Interviewer: The target is an antibiotic biosynthesis monooxygenase from Gammaproteobacteria: MIYVTAELQIKPEVDLIQAKQQIQTFCSDMESEVGCVQATATYDVEDERRVILWERYQDQAAIEAHFAMPHTQAFIALGLTELVKATNSRF

The starting nanobody is: EVQLVESGGGLVQAGESLRLSCAASGSSVADLNAGWYRQPPGKQREGVAAILTTGTLVYAESVKGRFAISKANAKNTVYLQMNSLRPEDTAVYYCKVWDGTTDYWGQGTQVTVSS

Folding the sequences together gives this model.
Amino acid sequence: MIYVTAELQIKPEVDLIQAKQQIQTFCSDMESEVGCVQATATYDVEDERRVILWERYQDQAAIEAHFAMPHTQAFIALGLTELVKATNSRF
Amino acid sequence: EVQLVESGGGLVQAGESLRLSCAASGSSVADLNAGWYRQPPGKQREGVAAILTTGTLVYAESVKGRFAISKANAKNTVYLQMNSLRPEDTAVYYCKVWDGTTDYWGQGTQVTVSS
Repeated sequence: MIYVTAELQIKPEVDLIQAKQQIQTFCSDMESEVGCVQATATYDVEDERRVILWERYQDQAAIEAHFAMPHTQAFIALGLTELVKATNSRF
Repeated sequence: EVQLVESGGGLVQAGESLRLSCAASGSSVADLNAGWYRQPPGKQREGVAAILTTGTLVYAESVKGRFAISKANAKNTVYLQMNSLRPEDTAVYYCKVWDGTTDYWGQGTQVTVSS
């Protein structure tokens, strides 16, 4: 099991409600992937434009499959967020 | 445009095996990522197995060791060998292929496993 936290910043010109809806749809799509166990978005209590995605993958191959998915590329292409930091960890 | 035709579903008893086939046309499966997804009764569609163009294999934990995905490039066909079937494997099974920008889905084949 590989645990991932991905910190995203919703761009200032992007509508917050639309961004949250698209992020929620993306998380739902991620949980449909083979080997993606969890994809949960949470928002910083002091700045809702700062997002933490809590992700769990069965293994590295599942992470590779995630980046091969069209919904991942489509989300990136929307340009709603910038990646601040991603951290992969395991027990 | 890629078209996918699934076959091989049916009614079987627990412990038996089935082999699903997904015949592709309109593009070579050698150039596409491929996977099998299933929708159990009353549940959301979930991923079962994938084979990437790199040769990487991914399996849902619930099917590891029982199911095997493969491609036969000469037949332009993707397979799912399902062994040691359980009632909880009952679902409509869908073939999917993708190239990073576009998904193509089959129409699905029913697999029913009786106890």

Designer: Every structure and binding outcome here is a prediction, with no measurement behind it.

Interviewer: Numbering sequentially along each chain, the first trial is L52F in the binder's CDR2. What happens?

Designer: Computed binding goes down. L52 rests against the target's helical E64 and A65, whereas the phenylalanine variant cannot be placed reliably. The ring may be too bulky there.

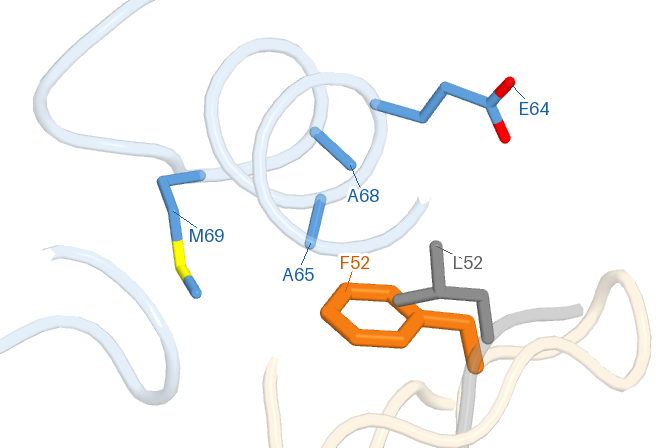
L52F beside target E64, A65, A68 and M69, with the old side chain gray, the new one orange and target residues blue. The close-ups each come from a single predicted structure, whose polar contacts are dashed; the text counts only contacts that most of the models share.

Interviewer: What about V58K in CDR2 with G100M in CDR3?

Designer: The pair ranks far worse. V58 nestles among target V34, A61 and A62, while G100 only skims target A68, P70 and Q73. The variant's position is uncertain. A charge on that nonpolar patch could be costly, but the swaps aren't separated.

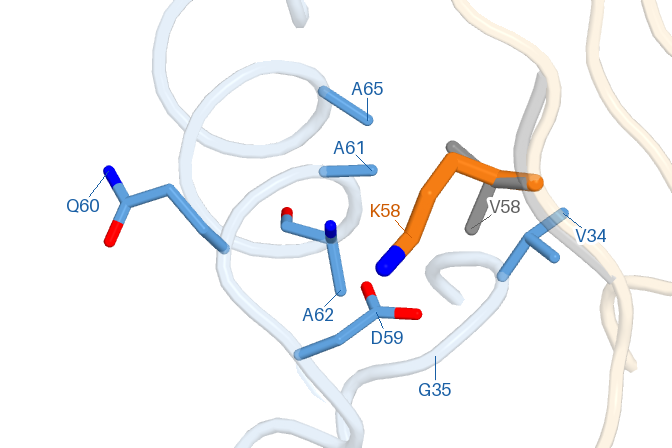
V58K overlaid on the earlier pose, near target V34, A61, A62 and A65.

Interviewer: And V58M alone?

Designer: The predicted effect is strongly negative, with no trustworthy binding arrangement. Methionine is nonpolar too, so the patch around target V34, A61 and A62 probably needs valine's compact shape as well.

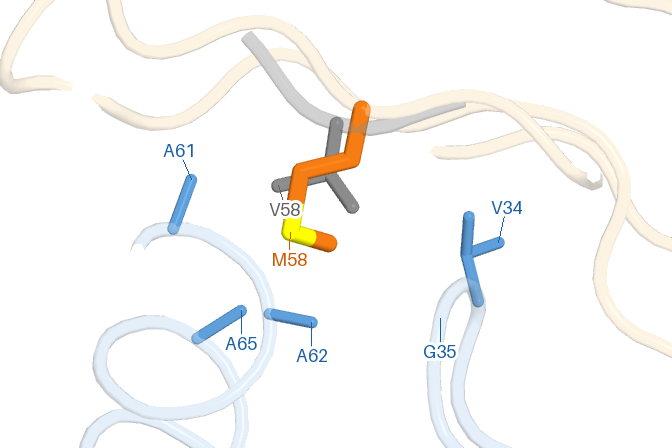
V58M with target V34, G35, A61, A62 and A65.

Interviewer: Suppose L52F is paired with Y59E, also in CDR2?

Designer: That ranks worse. Binder Y59 only grazes target V34 and Q58, and the variant's placement is unresolved. L52F was already unfavorable alone, so this says little about the glutamate.

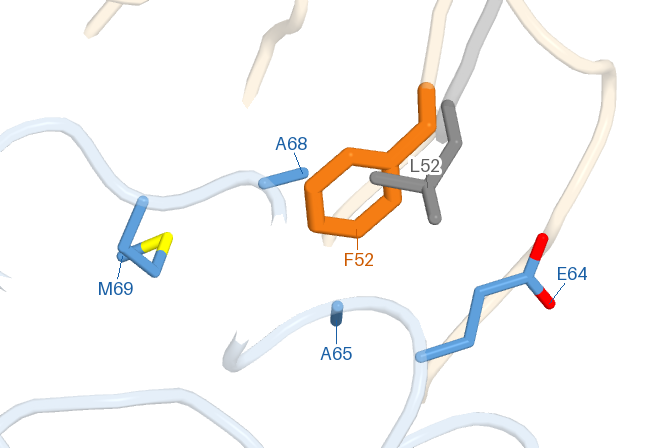
L52F against target E64, A65, A68 and M69.

Interviewer: How does T56K in CDR2 fare?

Designer: It is expected to reduce affinity sharply. T56 lies against target A61 and E64 and hydrogen-bonds to the latter. Lysine might in principle pair with that glutamate, but no dependable complex emerges. The short hydroxyl side chain seems the better fit.

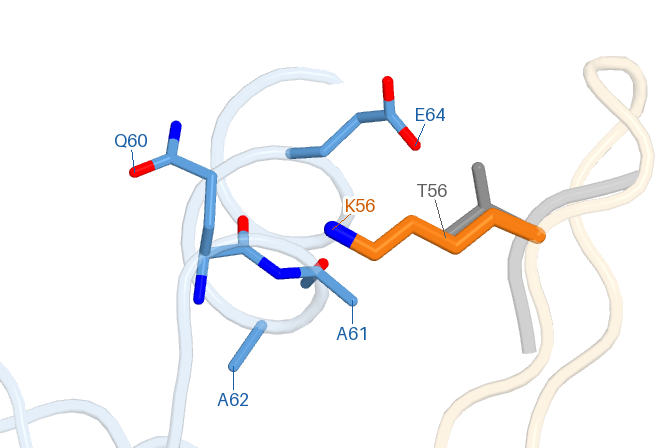
T56K overlaid on the earlier pose, near target Q60, A61, A62 and E64.

Interviewer: Next, A50L with T54P, both in CDR2?

Designer: Computed binding falls steeply. A50 just reaches target V34, and T54 just reaches target E64. Leucine could crowd the interface or proline could distort the loop, but with the variant's orientation in doubt I can't say which.

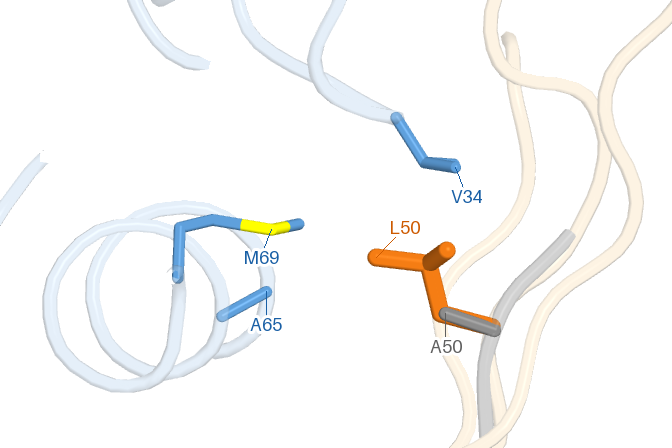
A50L overlaid on the earlier pose, near target V34, A65 and M69.

Interviewer: What does L57V in CDR2 do?

Designer: It is predicted to be highly beneficial, and becomes the incumbent. Either residue only brushes target A61. Elsewhere, binder T54 gains a hydrogen bond to target E64, and the binder's Y59 gains a backbone hydrogen bond to target Q58. Perhaps valine subtly reseats the loop.

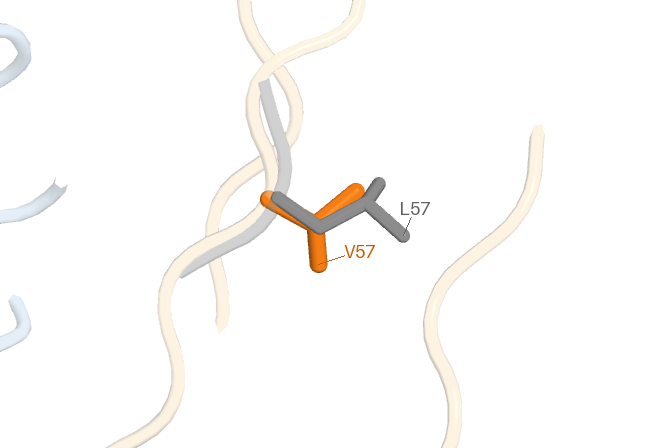
L57V, with no target residue close enough to be drawn.

Interviewer: On that background, T54S with G100Y?

Designer: The design ranks better, and both swaps carry forward. Serine keeps threonine's hydrogen bond to target E64. Where glycine hardly met target P70 and Q73, tyrosine lies against A68 and Q73. A backbone hydrogen bond between binder G47 and target S32 is lost. The ring's added surface is a plausible cause of the gain, though it isn't isolated.

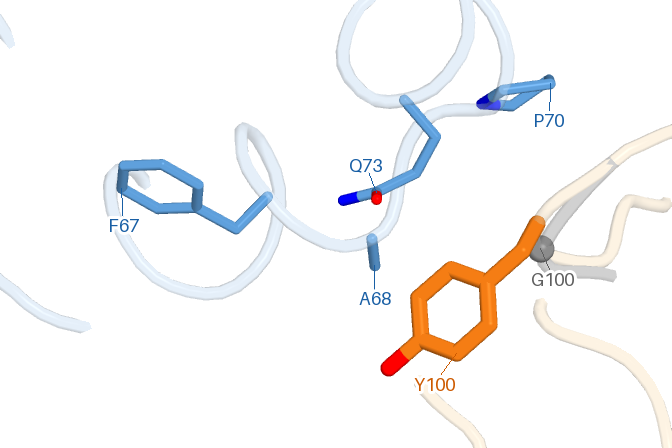
G100Y with target F67, A68, P70 and Q73.

Interviewer: Now V58F together with Y100K?

Designer: Predicted binding drops heavily, and the complex is poorly defined. Phenylalanine may overfill valine's spot by target V34, A61 and A62, while lysine removes the ring that met target A68 and Q73. Either could be responsible.

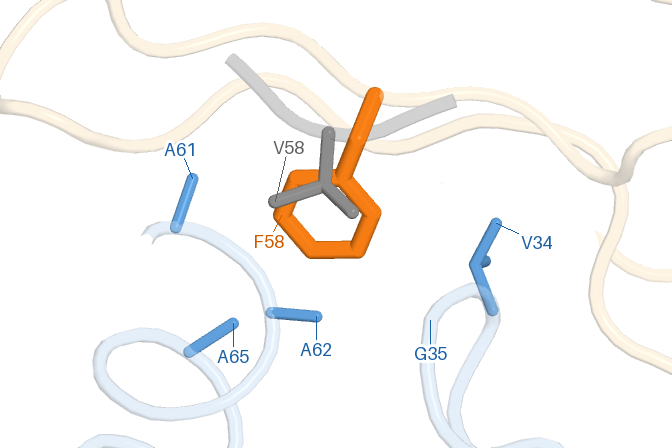
V58F with target V34, G35, A61, A62 and A65.

Interviewer: And L52H with Y100L?

Designer: They are predicted to be strongly deleterious. Leucine's fit against target E64 and A65 and tyrosine's against A68 and Q73 are both disturbed at once. Without a credible placement, I can't divide the blame.

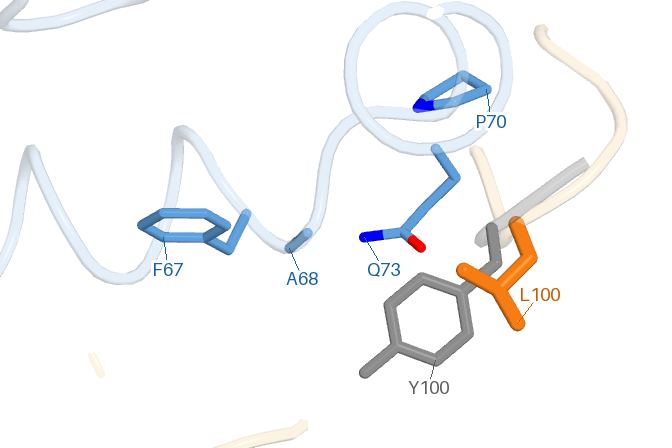
Y100L overlaid on the earlier pose, near target F67, A68, P70 and Q73.

Interviewer: What comes of A50S with L52V?

Designer: This ranks far below the incumbent. A50 now sits snugly on target V34, which serine scarcely reaches. Valine at 52 keeps target A65 but loses E64. Both swaps thin the contact, which probably explains the drop.

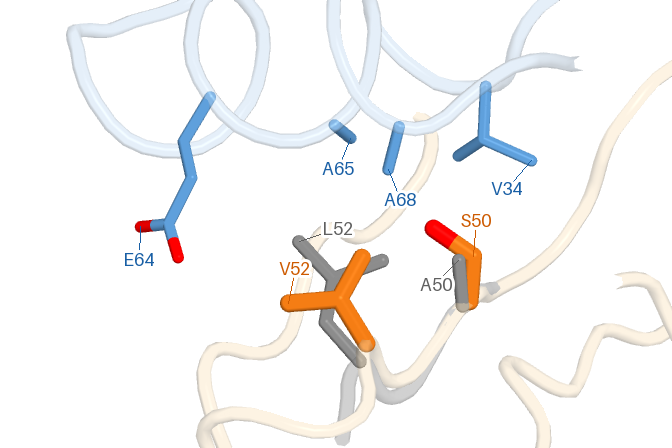
L52V and A50S with target V34, E64, A65 and A68.

Interviewer: Then L52K by itself?

Designer: Computed binding goes down a long way, and the variant finds no convincing position. Although target E64 is adjacent, the site seems to want leucine's branched nonpolar surface over E64 and A65 more than an opposite charge.

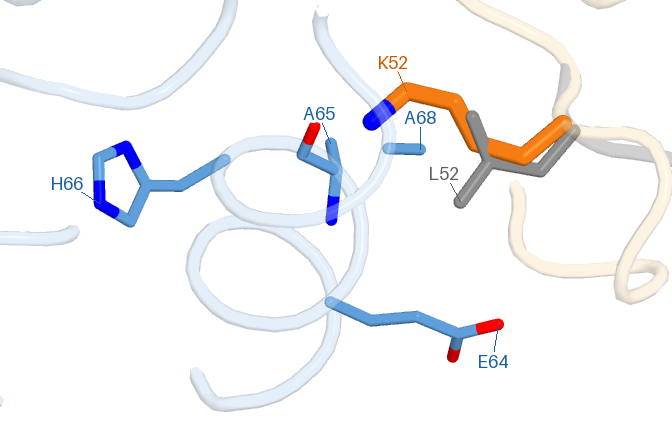
L52K overlaid on the earlier pose, near target E64, A65, H66 and A68.

Interviewer: How about A50D with D103E in CDR3?

Designer: Together they are expected to enhance affinity, giving a new incumbent. Aspartate contacts target V34 as alanine did, and position 103 remains marginal to target P70. Binder K64 even loses its salt bridge to target D59. These contacts don't explain the gain.

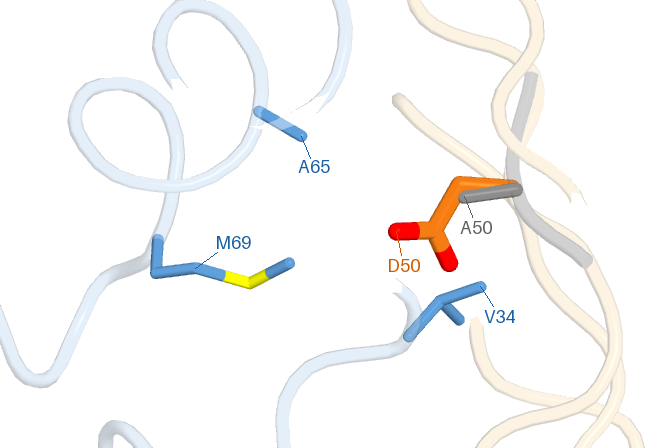
A50D with target V34, A65 and M69.

Interviewer: What if V57L is combined with Y59H?

Designer: The predicted effect is neutral, so the incumbent stays. Position 57 still only brushes target A61, and histidine keeps the backbone hydrogen bond to target Q58.

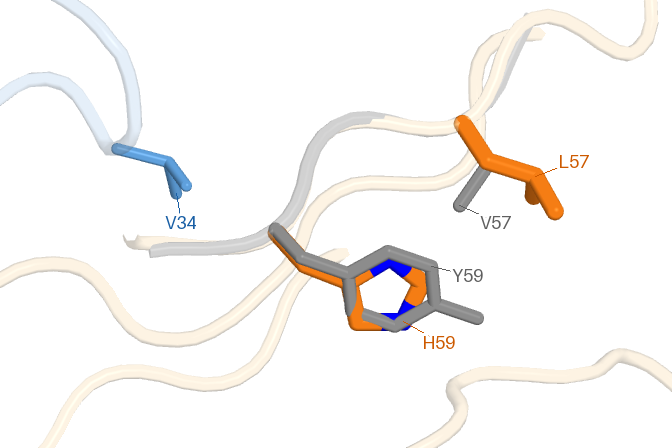
Y59H and V57L with target V34.

Interviewer: And Y59H without the other swap?

Designer: It ranks about level, and isn't kept. The bond to target Q58 persists, as suits a backbone interaction. Comparing these two trials also suggests that valine at 57 matters little in this background, despite its earlier large gain.

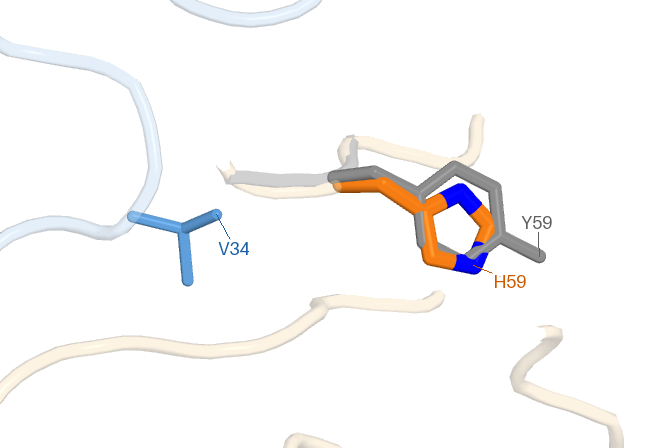
Y59H with target V34.

Interviewer: What follows from D50A with Y100P?

Designer: The predicted effect is negative. Alanine still contacts target V34, but proline only skims target A68, P70 and Q73, where tyrosine lay firmly on A68 and Q73. Losing the ring may be the cost, although removing the aspartate could contribute.

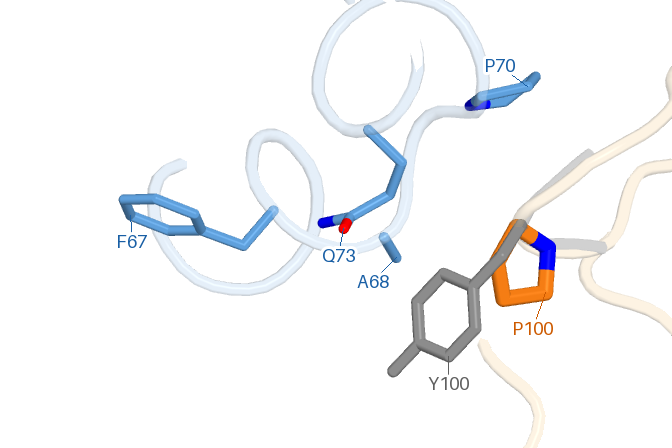
Y100P with target F67, A68, P70 and Q73.

Interviewer: And D50T with L52I?

Designer: Computed binding declines. Threonine makes only glancing contact with target V34, A65 and M69, while isoleucine keeps target E64 and A65 and adds A68. In the binder's framework, Y37 loses target V34 and E61 loses a backbone hydrogen bond to target Q58. The weaker hold around V34 may outweigh the added contact.

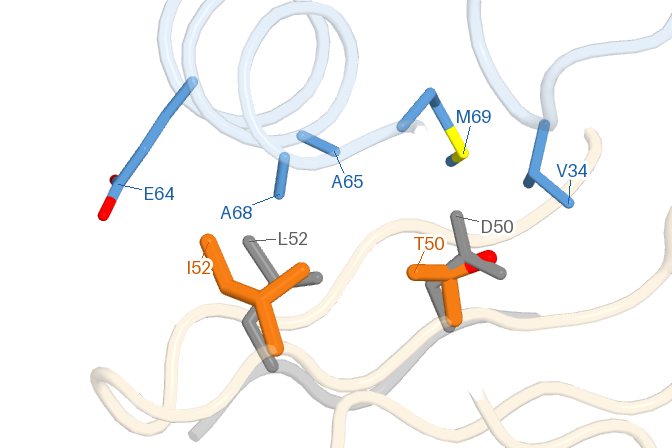
L52I and D50T with target V34, E64, A65, A68 and M69.

Interviewer: Which design comes out best overall?

Designer: The one carrying A50D, T54S, L57V, G100Y and D103E. It ranks far better than the start, with a confidently predicted interface: EVQLVESGGGLVQAGESLRLSCAASGSSVADLNAGWYRQPPGKQREGVADILTSGTVVYAESVKGRFAISKANAKNTVYLQMNSLRPEDTAVYYCKVWDYTTEYWGQGTQVTVSS

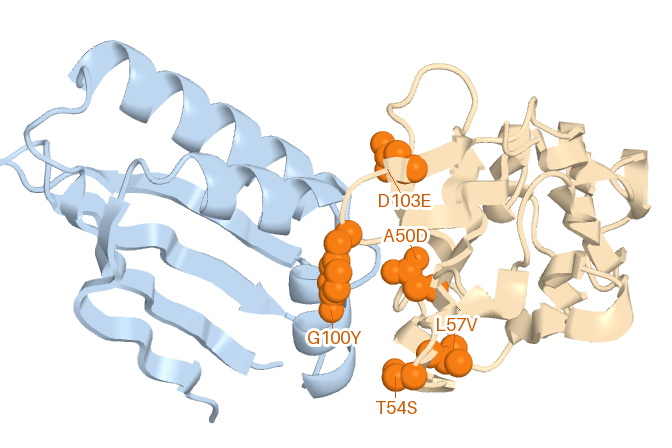
The final complex, target pale blue and binder pale orange, with side chains that differ from the start as orange spheres.

Interviewer: So what does this target want from a binder?

Designer: The predictions favor a closely fitted CDR2. That means compact valine at 58 against target V34, A61 and A62, leucine at 52 over target E64 and A65, and small hydroxyl side chains at 54 and 56 bonding to that E64. Binder Y37 and D50 also cover target V34, though nothing shows that the charge at 50 is needed. Binder Y59 and E61 make backbone hydrogen bonds with target Q58, and position 59 tolerates histidine.

In CDR3, aromatic rings appear to suit the target's helical surface. W98 hydrogen-bonds to the backbone of target A68 and rests on M69 and P70, while Y100 covers target A68 and Q73.

The predictions argue against longer or bulkier residues at 58, against replacing L52, and against putting lysine at 52 or 56 just because the target's E64 is near.